User: The target is a DUF3277 family protein from an unclassified Erwinia.

Target sequence: MSAYSFMDVTASFIGPGAVFDLGSGSGSSEEGITVSMKENKNSMKLGIDGEGMNTLLPGTSGQITVNLLETSPVNKKLSLAYNAQSASSASWGKNIIVIRNSASGEVITARGVAFQKLPDRKFAKEGGTTAWIFDCIKIDVVMGEY

Starting minibinder sequence: GLSEEALKSANIALKAVNTIVDRARKLMSEEDYKELKKKYREKIKNEDKVEVLDELNDDMKEKIEKRKEEQKQ

Predicted structure:
Amino acid sequence: MSAYSFMDVTASFIGPGAVFDLGSGSGSSEEGITVSMKENKNSMKLGIDGEGMNTLLPGTSGQITVNLLETSPVNKKLSLAYNAQSASSASWGKNIIVIRNSASGEVITARGVAFQKLPDRKFAKEGGTTAWIFDCIKIDVVMGEY
Amino acid sequence: GLSEEALKSANIALKAVNTIVDRARKLMSEEDYKELKKKYREKIKNEDKVEVLDELNDDMKEKIEKRKEEQKQ
């Protein structure tokens, strides 16, 4: 349940000098957004006497991947944001992504969001999508009803 | 005057405030919910959007934790 299609999702990019919707409005099943948590929530240690301990880990970092059609106008907006932000460490890694799943009511807020890298550039006719990968310092999930 | 893109940006930022606060509505007191929504809807119009949303998330988390502590005996 960490992956969404843009048919059910509204997602906004809010960063230094760059505020826009991530959805193209195309309704294409090839566009989508994936949220992956990098951190385990638990660490378990078992003692020699059969006793165990669970430790709650504090990290909420993770990764967001936004897949857009190559024709999506959002690619230009993201490229411009990448270029502008990479020019200064003061503006780097400060984006916010807000995601709402309209079907479930789930809301995800990612903070401390940095472009992982500029997407691969392809000059062939293969593949119709571009993947924008973001490293996120804090991801807060408020689950809707399941 | 504001450009069409500036108006869209302002609307997106305002919707982000609403989305964040409304989703957590039941995790806070009615008073805290109303206070957060009023405060941050005003701040998002006049201040840096990233800073305001970052502040909102921290402020909201604090109020949610405060409510959890109040529900303990």

Model: Every structure and every effect on binding described here is predicted by computation, not measured.

User: What does R23→F/D58→G do to the binder?

Model: It is predicted to weaken binding greatly, leaving no reliable pose. In the starting design, R23 on helix 1 hydrogen-bonds to the backbone of target G105 and M143, while D58 on helix 3 forms a salt bridge with target R111. The new side chains can supply neither interaction, and glycine may also loosen the helix. The starting design remains the baseline.

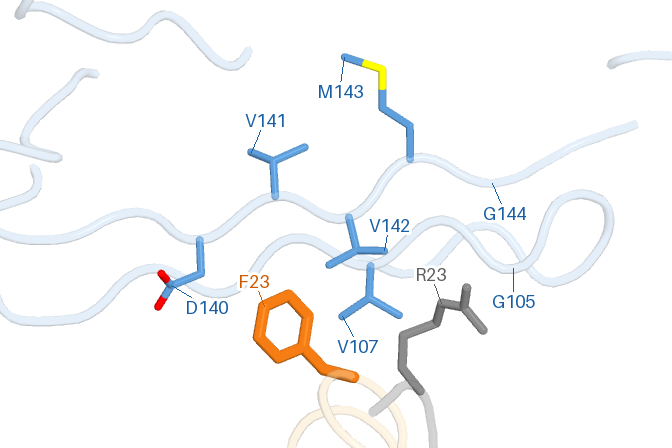
R23→F near target G105, V107, V142 and M143, with the old side chain gray, the new one orange and target residues blue. Each close-up shows one of several predicted models, with close polar atoms joined by dashes; the text goes by what most predictions agree on, which may be fewer bonds.

User: What about I20→S/N57→W?

Model: Computed binding goes down, so neither is kept. Binder I20 rests against target V98, a contact the small, polar serine loses. Tryptophan retains position 57's contact with target R111 and also reaches D140. Lost hydrophobic packing could explain the decline, but so could the bulky ring.

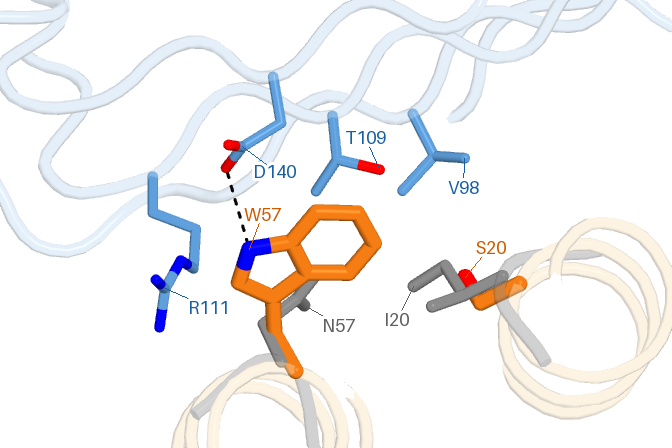
N57→W and I20→S with target V98, T109, R111 and D140.

User: And S9→N/L53→F?

Model: The modelled interface deteriorates, and the binder's placement becomes uncertain. In the baseline, which stays, S9 hydrogen-bonds to the backbone of target V19, and L53 nestles against target I14 and I96. Phenylalanine is hydrophobic too, but its rigid ring may fit less well there.

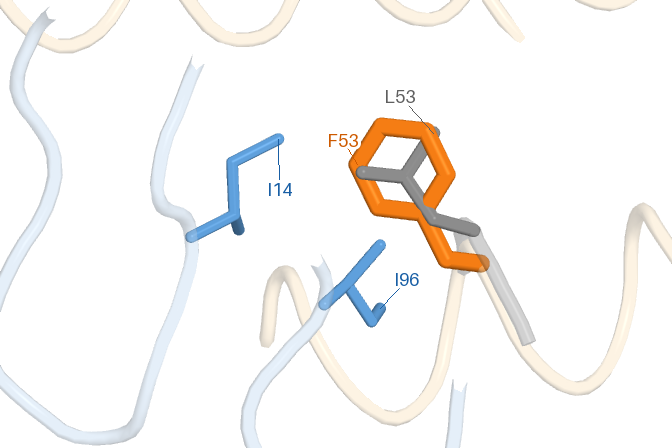
L53→F beside target I14 and I96.

User: How does S9→Q/K15→R fare?

Model: This variant is expected to be a stronger binder and becomes the baseline. Binder K15 has no lasting target contact, whereas R15 hydrogen-bonds to target S12 and forms a salt bridge with target D21. Binder Q9 still touches target V19, though without serine's hydrogen bond. Arginine's reach and its broad, charged tip plausibly account for the gain, but neither substitution is tested alone.

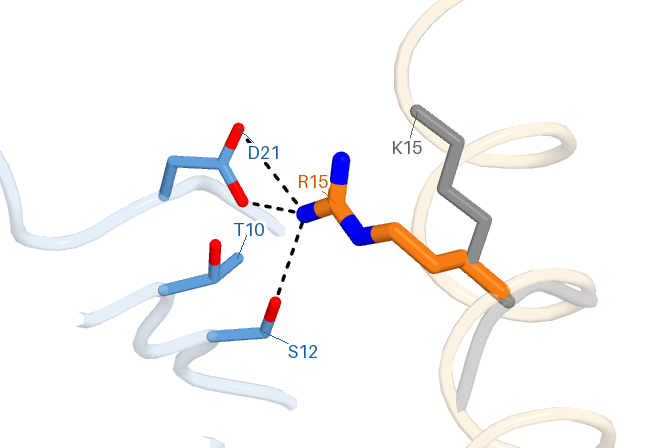
K15→R with target T10, S12 and D21.

User: What happens with D54→N/N57→M?

Model: The modelled interface improves, and both substitutions join the baseline. Binder N54 trades aspartate's salt bridge with target R111 for a hydrogen bond, keeping the one made through its own backbone. Position 57 moves from target T109 and R111 to I96 and R111, where flexible methionine may suit the nonpolar parts of both side chains. The gain comes even though binder I20 loses target V98 and binder R23 loses target G105.

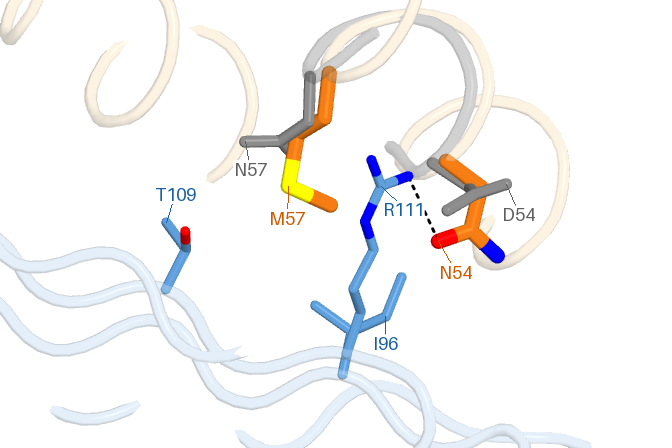
N57→M and D54→N with target I96, T109 and R111.

User: What comes of E5→D/I12→V/R23→K/M57→R?

Model: Predicted binding is much weaker, and the baseline holds. Binder R57 gains a salt bridge with target D140 but brings positive charge close to target R111 and K138, a plausible source of the loss. Binder N54 also loses its backbone bond to target R111. On helix 1, V12 keeps target V19 and F20 but falls short of D21, K23 hydrogen-bonds to target G105 instead of T109, and position 5 stays unengaged.

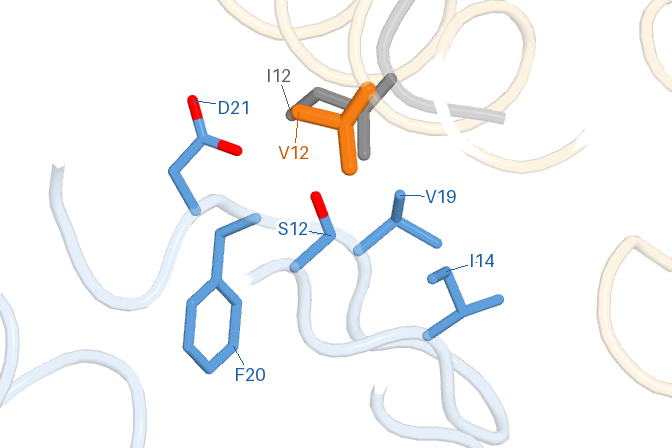
I12→V with target S12, I14, V19, F20 and D21.

User: What about R23→D/L53→I?

Model: Computed binding drops sharply, with no dependable pose, so both are discarded. Aspartate is probably too short to lie along target V107 and V142 as binder R23 does. Isoleucine branches closer to the backbone than leucine, which could spoil position 53's fit against target I14 and I96.

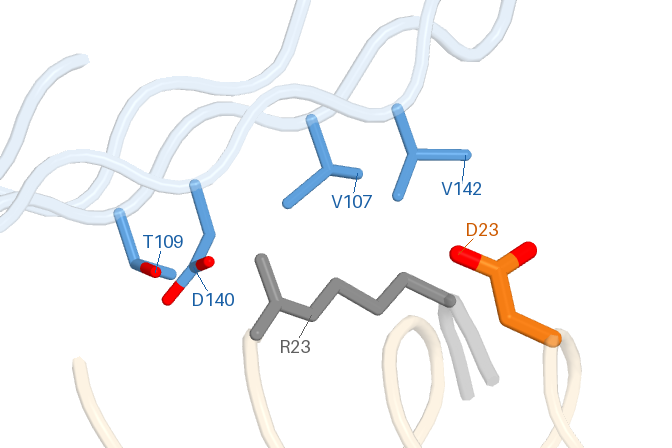
R23→D overlaid on the baseline's pose, near target V107, T109, D140 and V142.

User: And Q9→H/I12→S/A16→L/N54→F?

Model: The modelled interface deteriorates severely, and the baseline is unchanged. No trustworthy pose emerges, so the clues lie in what is replaced. Serine offers little of binder I12's packing against target V19, F20 and D21, and phenylalanine lacks N54's polar tip for target R111. The effects of histidine beside target V19 and leucine near target I14 and V98 are unclear.

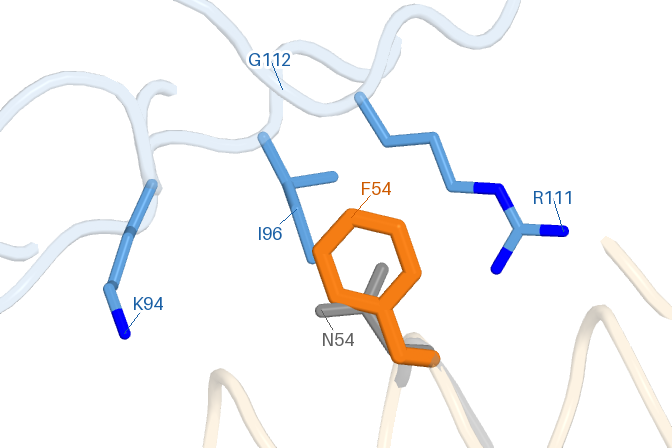
N54→F overlaid on the baseline's pose, with target K94, I96 and R111.

User: How does E5→L/R15→K/K49→E/N54→R turn out?

Model: This is expected to be a far weaker binder, without a settled pose, and is dropped. Lysine at binder position 15 restores a residue that earlier failed to engage target S12 and D21. Arginine at 54 would put a positive charge next to target R111. Binder E5 has no stable contact and K49 only grazes target I14 and V19, making those substitutions less obvious suspects.

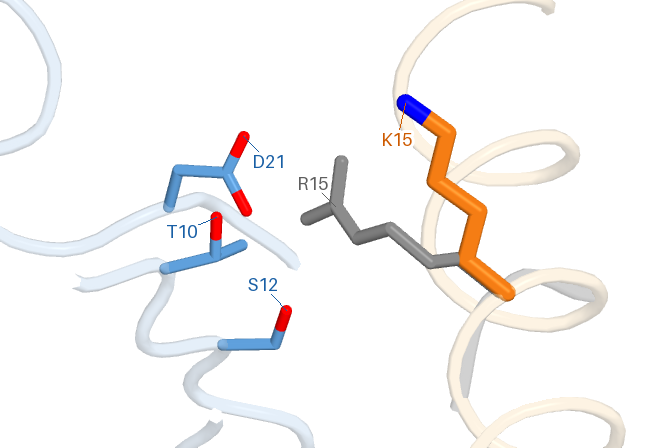
R15→K overlaid on the baseline's pose, with target T10, S12 and D21.

User: What does V50→D/N54→I/M57→Q/D58→Y do?

Model: It is predicted to weaken binding substantially, and the model cannot place the binder with any certainty. Much of helix 3's contact face changes at once. Aspartate puts a charge where binder V50 meets target I14 and G15, while N54's side-chain hydrogen bond, M57's nonpolar surface and D58's negative charge all disappear from around target R111. None of this is carried forward.

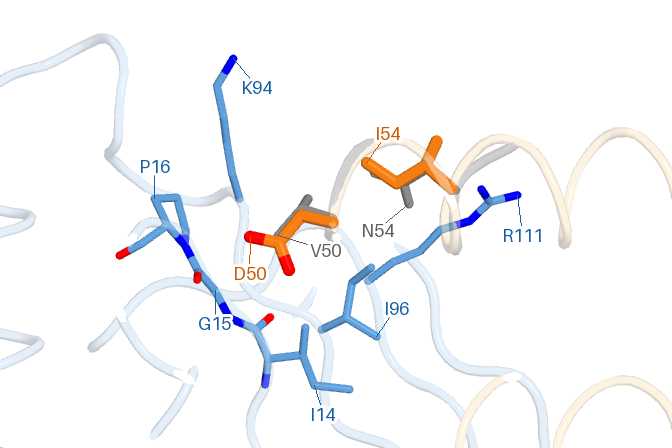
V50→D and N54→I overlaid on the baseline's pose, with target I14, G15, I96 and R111.

User: What about Q9→L/I12→A/R15→F/A16→M?

Model: Predicted binding is far weaker, with no convincing pose, so the baseline stays. Phenylalanine cannot reproduce binder R15's bonds to target S12 and D21, and alanine removes most of I12's packing surface. Leucine near target V19 and methionine near target I14 and V98 apparently do not compensate. A target strand with polar side chains may need more than a greasier partner.

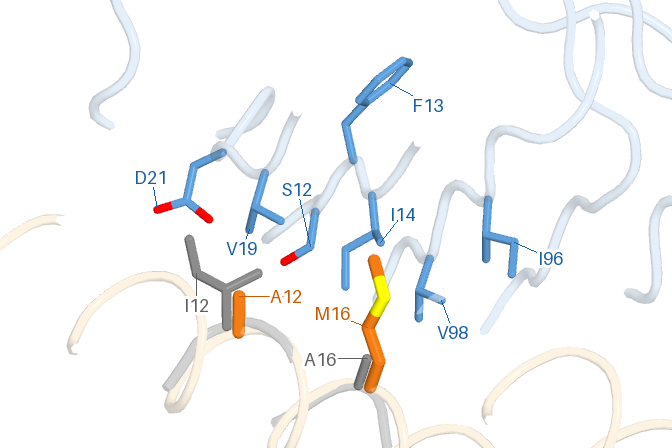
I12→A and A16→M with target S12, I14, V19, D21 and V98.

User: And E5→D/A16→Q?

Model: Computed binding is essentially unchanged, and the variant is not adopted. Binder A16 only brushes target I14 and V98, whereas glutamine presses against both and hydrogen-bonds to target S12. Position 5 still has no partner, and nearby contacts shuffle, with binder T19 losing target V98. There seems to be room at 16, but the added contacts bring no net gain.

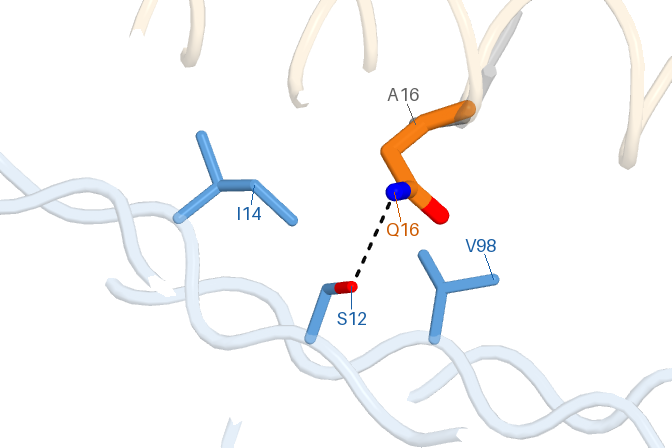
A16→Q with target S12, I14 and V98.

User: What happens with A10→L/E51→K/M60→L/E65→K?

Model: The modelled interface improves, making this the new baseline. None of these positions holds a steady target contact before or after, so direct interactions do not explain it. Elsewhere, binder I20 regains target V98 and R23 regains its hydrogen bond to the backbone of target G105, while M57 loses target I96. Altered helix packing or overall charge might be responsible.

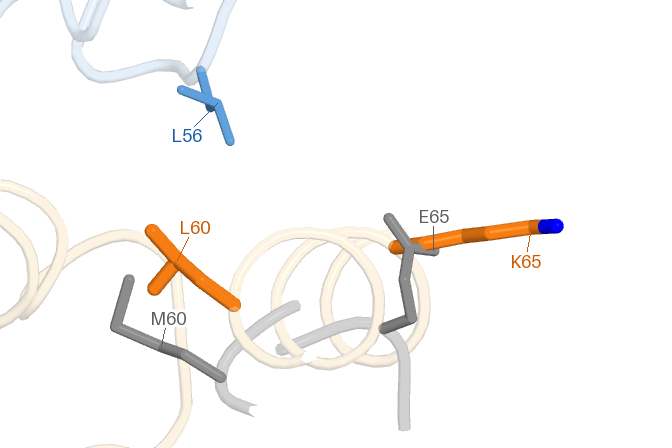
M60→L and E65→K, with target L56.

User: How does L27→H/D58→S fare?

Model: Computed binding goes down, and neither is retained. Serine only skims target R111, giving up binder D58's salt bridge, and histidine loses L27's faint touch on target V142. The recovered contacts of binder I20 with target V98 and R23 with target G105 vanish again. The missing charge pair is a likely contributor, though L27 may matter too.

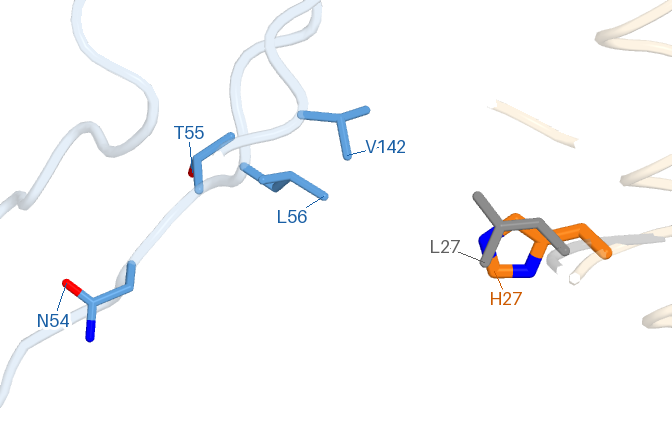
L27→H with target N54, T55, L56 and V142.

User: What about I12→H/L27→G?

Model: Predicted binding is much weaker, leaving the baseline in place. Binder H12 keeps isoleucine's contacts with target V19, F20 and D21 and adds a hydrogen bond to D21, although binder R15 loses its bond to target S12. G27 no longer reaches target V142. These small shifts hardly explain so large a drop, and glycine may be destabilizing helix 1.

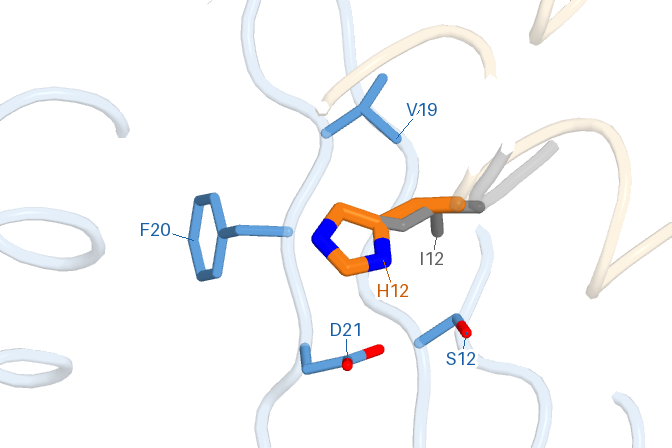
I12→H with target S12, V19, F20 and D21.

User: And I12→E/L60→W?

Model: The modelled interface deteriorates greatly and the binder shifts position, so both are rejected. Binder E12 leaves target V19, F20 and D21 for a salt bridge with target R100. Binder R15 loses target S12 and D21, and I20 loses target V98. Position 60, previously unengaged, now touches target D140. Repulsion between the glutamate and target D21 could drive the move, as could tryptophan's bulk.

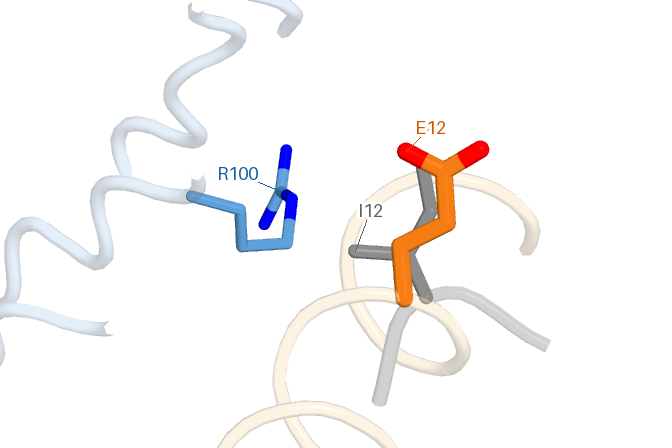
I12→E with target R100, the earlier binder overlaid on the variant's pose.

User: What does I12→P/L60→V give?

Model: A variant expected to be a weaker binder, which is set aside. Binder P12 still meets target V19, F20 and D21 and makes a backbone hydrogen bond to target S12, while V60 has no target partner. However, binder Q9 loses target V19 and R23 loses target G105. Proline lacks the backbone hydrogen a helix normally uses, so it may distort helix 1.

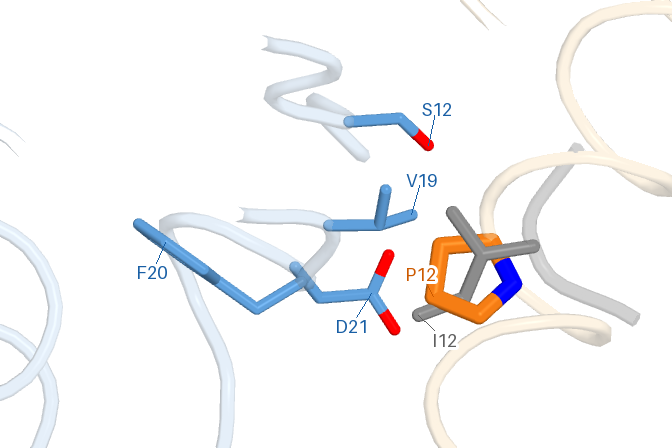
I12→P with target S12, V19, F20 and D21.

User: What about I12→V/R23→E?

Model: Predicted binding stays about level, and the baseline is kept. Binder V12 holds target V19 and F20 but not D21, and R15 loses its bond to target S12. Despite the charge reversal, binder E23 still lies against target G105, V107 and V142, hydrogen-bonding to the backbone of G144 instead of G105 and M143. Position 23 therefore seems not to require positive charge. Valine's tolerance here also suggests that other substitutions drive the loss in the earlier round containing it.

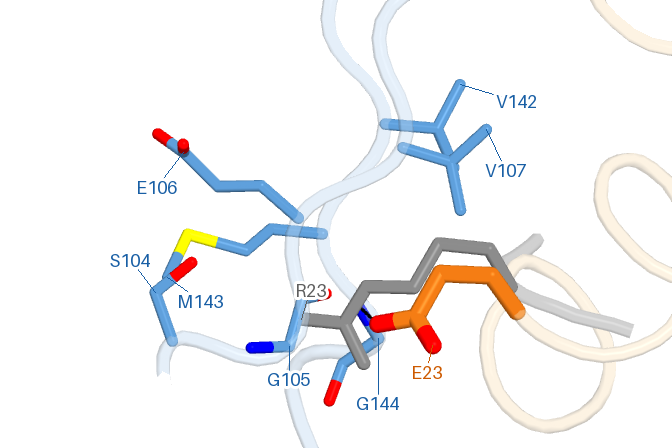
R23→E with target G105, V107, V142, M143 and G144.

User: And L27→S/M57→D/D58→Q/I64→W?

Model: This is predicted to weaken binding heavily and is not carried forward. Binder D57 forms salt bridges with target R111 and K138, but sits near the like-charged D140 and gives up methionine's packing on T109 and D140. Binder Q58 loses the bridge to target R111, N54 loses its backbone bond there, and S27 and W64 have no lasting target contact. Together with the arginine variant, this suggests that either charge at 57 meets repulsion in this mixed patch.

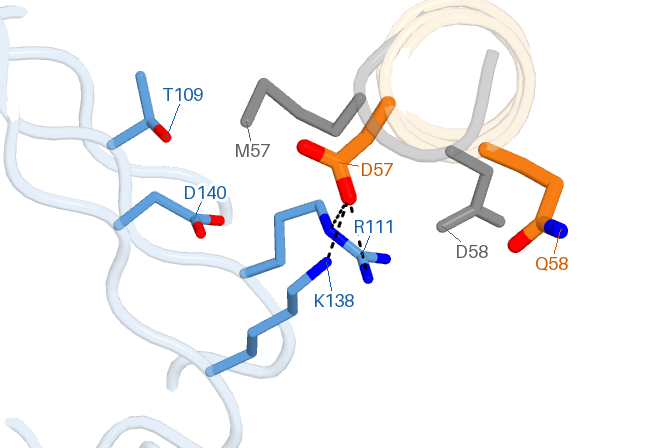
M57→D and D58→Q with target T109, R111, K138 and D140.

User: Which design is best overall?

Model: The baseline carrying S9→Q/A10→L/K15→R/E51→K/D54→N/N57→M/M60→L/E65→K. It has a confidently modelled interface and is expected to be a much stronger binder than the starting design.

Its sequence is: GLSEEALKQLNIALRAVNTIVDRARKLMSEEDYKELKKKYREKIKNEDKVKVLNELMDDLKEKIKKRKEEQKQ

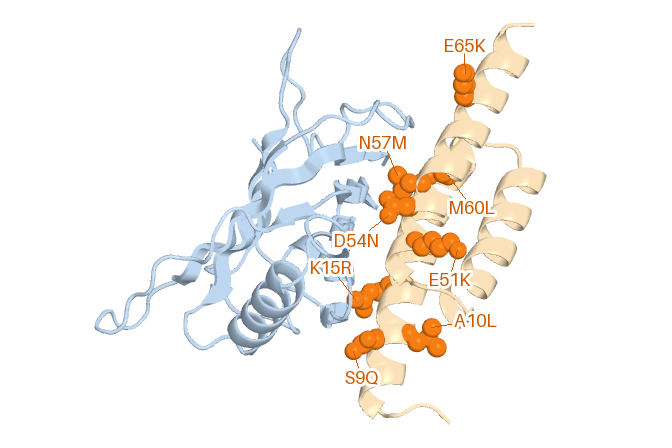
The whole final complex, with the target pale blue, the binder pale orange and side chains that differ from the start as orange spheres.

User: What does this target want from a binder?

Model: The predictions favor helices that cover its hydrophobic strand residues and pair with the charges around them, although grouped substitutions leave individual contributions uncertain.

On helix 1, they favor isoleucine at 12, with valine apparently tolerated, against target V19 and F20, and arginine at 15 for target S12 and D21. Binder Q9 touches target V19, T19 meets target R100 and V107, and I20 covers target V98. Position 23 suits a long polar side chain that lies along target V107 and V142 and bonds to nearby backbone, as arginine and glutamate do, though lysine's round fares poorly. Binder K26 pairs with target E145.

On helix 3, they favor aliphatic V50 and L53 over target I14 and its neighbors. Target R111 is best surrounded by a neutral hydrogen-bonding asparagine at 54, a flexible, uncharged methionine at 57 and an acidic aspartate at 58. Binder K61 pairs with target D140, despite nearby positive charges.

The predictions disfavor charge at 57, reshaping L53, replacing D58 or L27, putting polar or very small residues at 12, and placing glycine or proline within these helices. Extra contacts alone do not ensure stronger computed binding, and positions away from the interface can matter as well.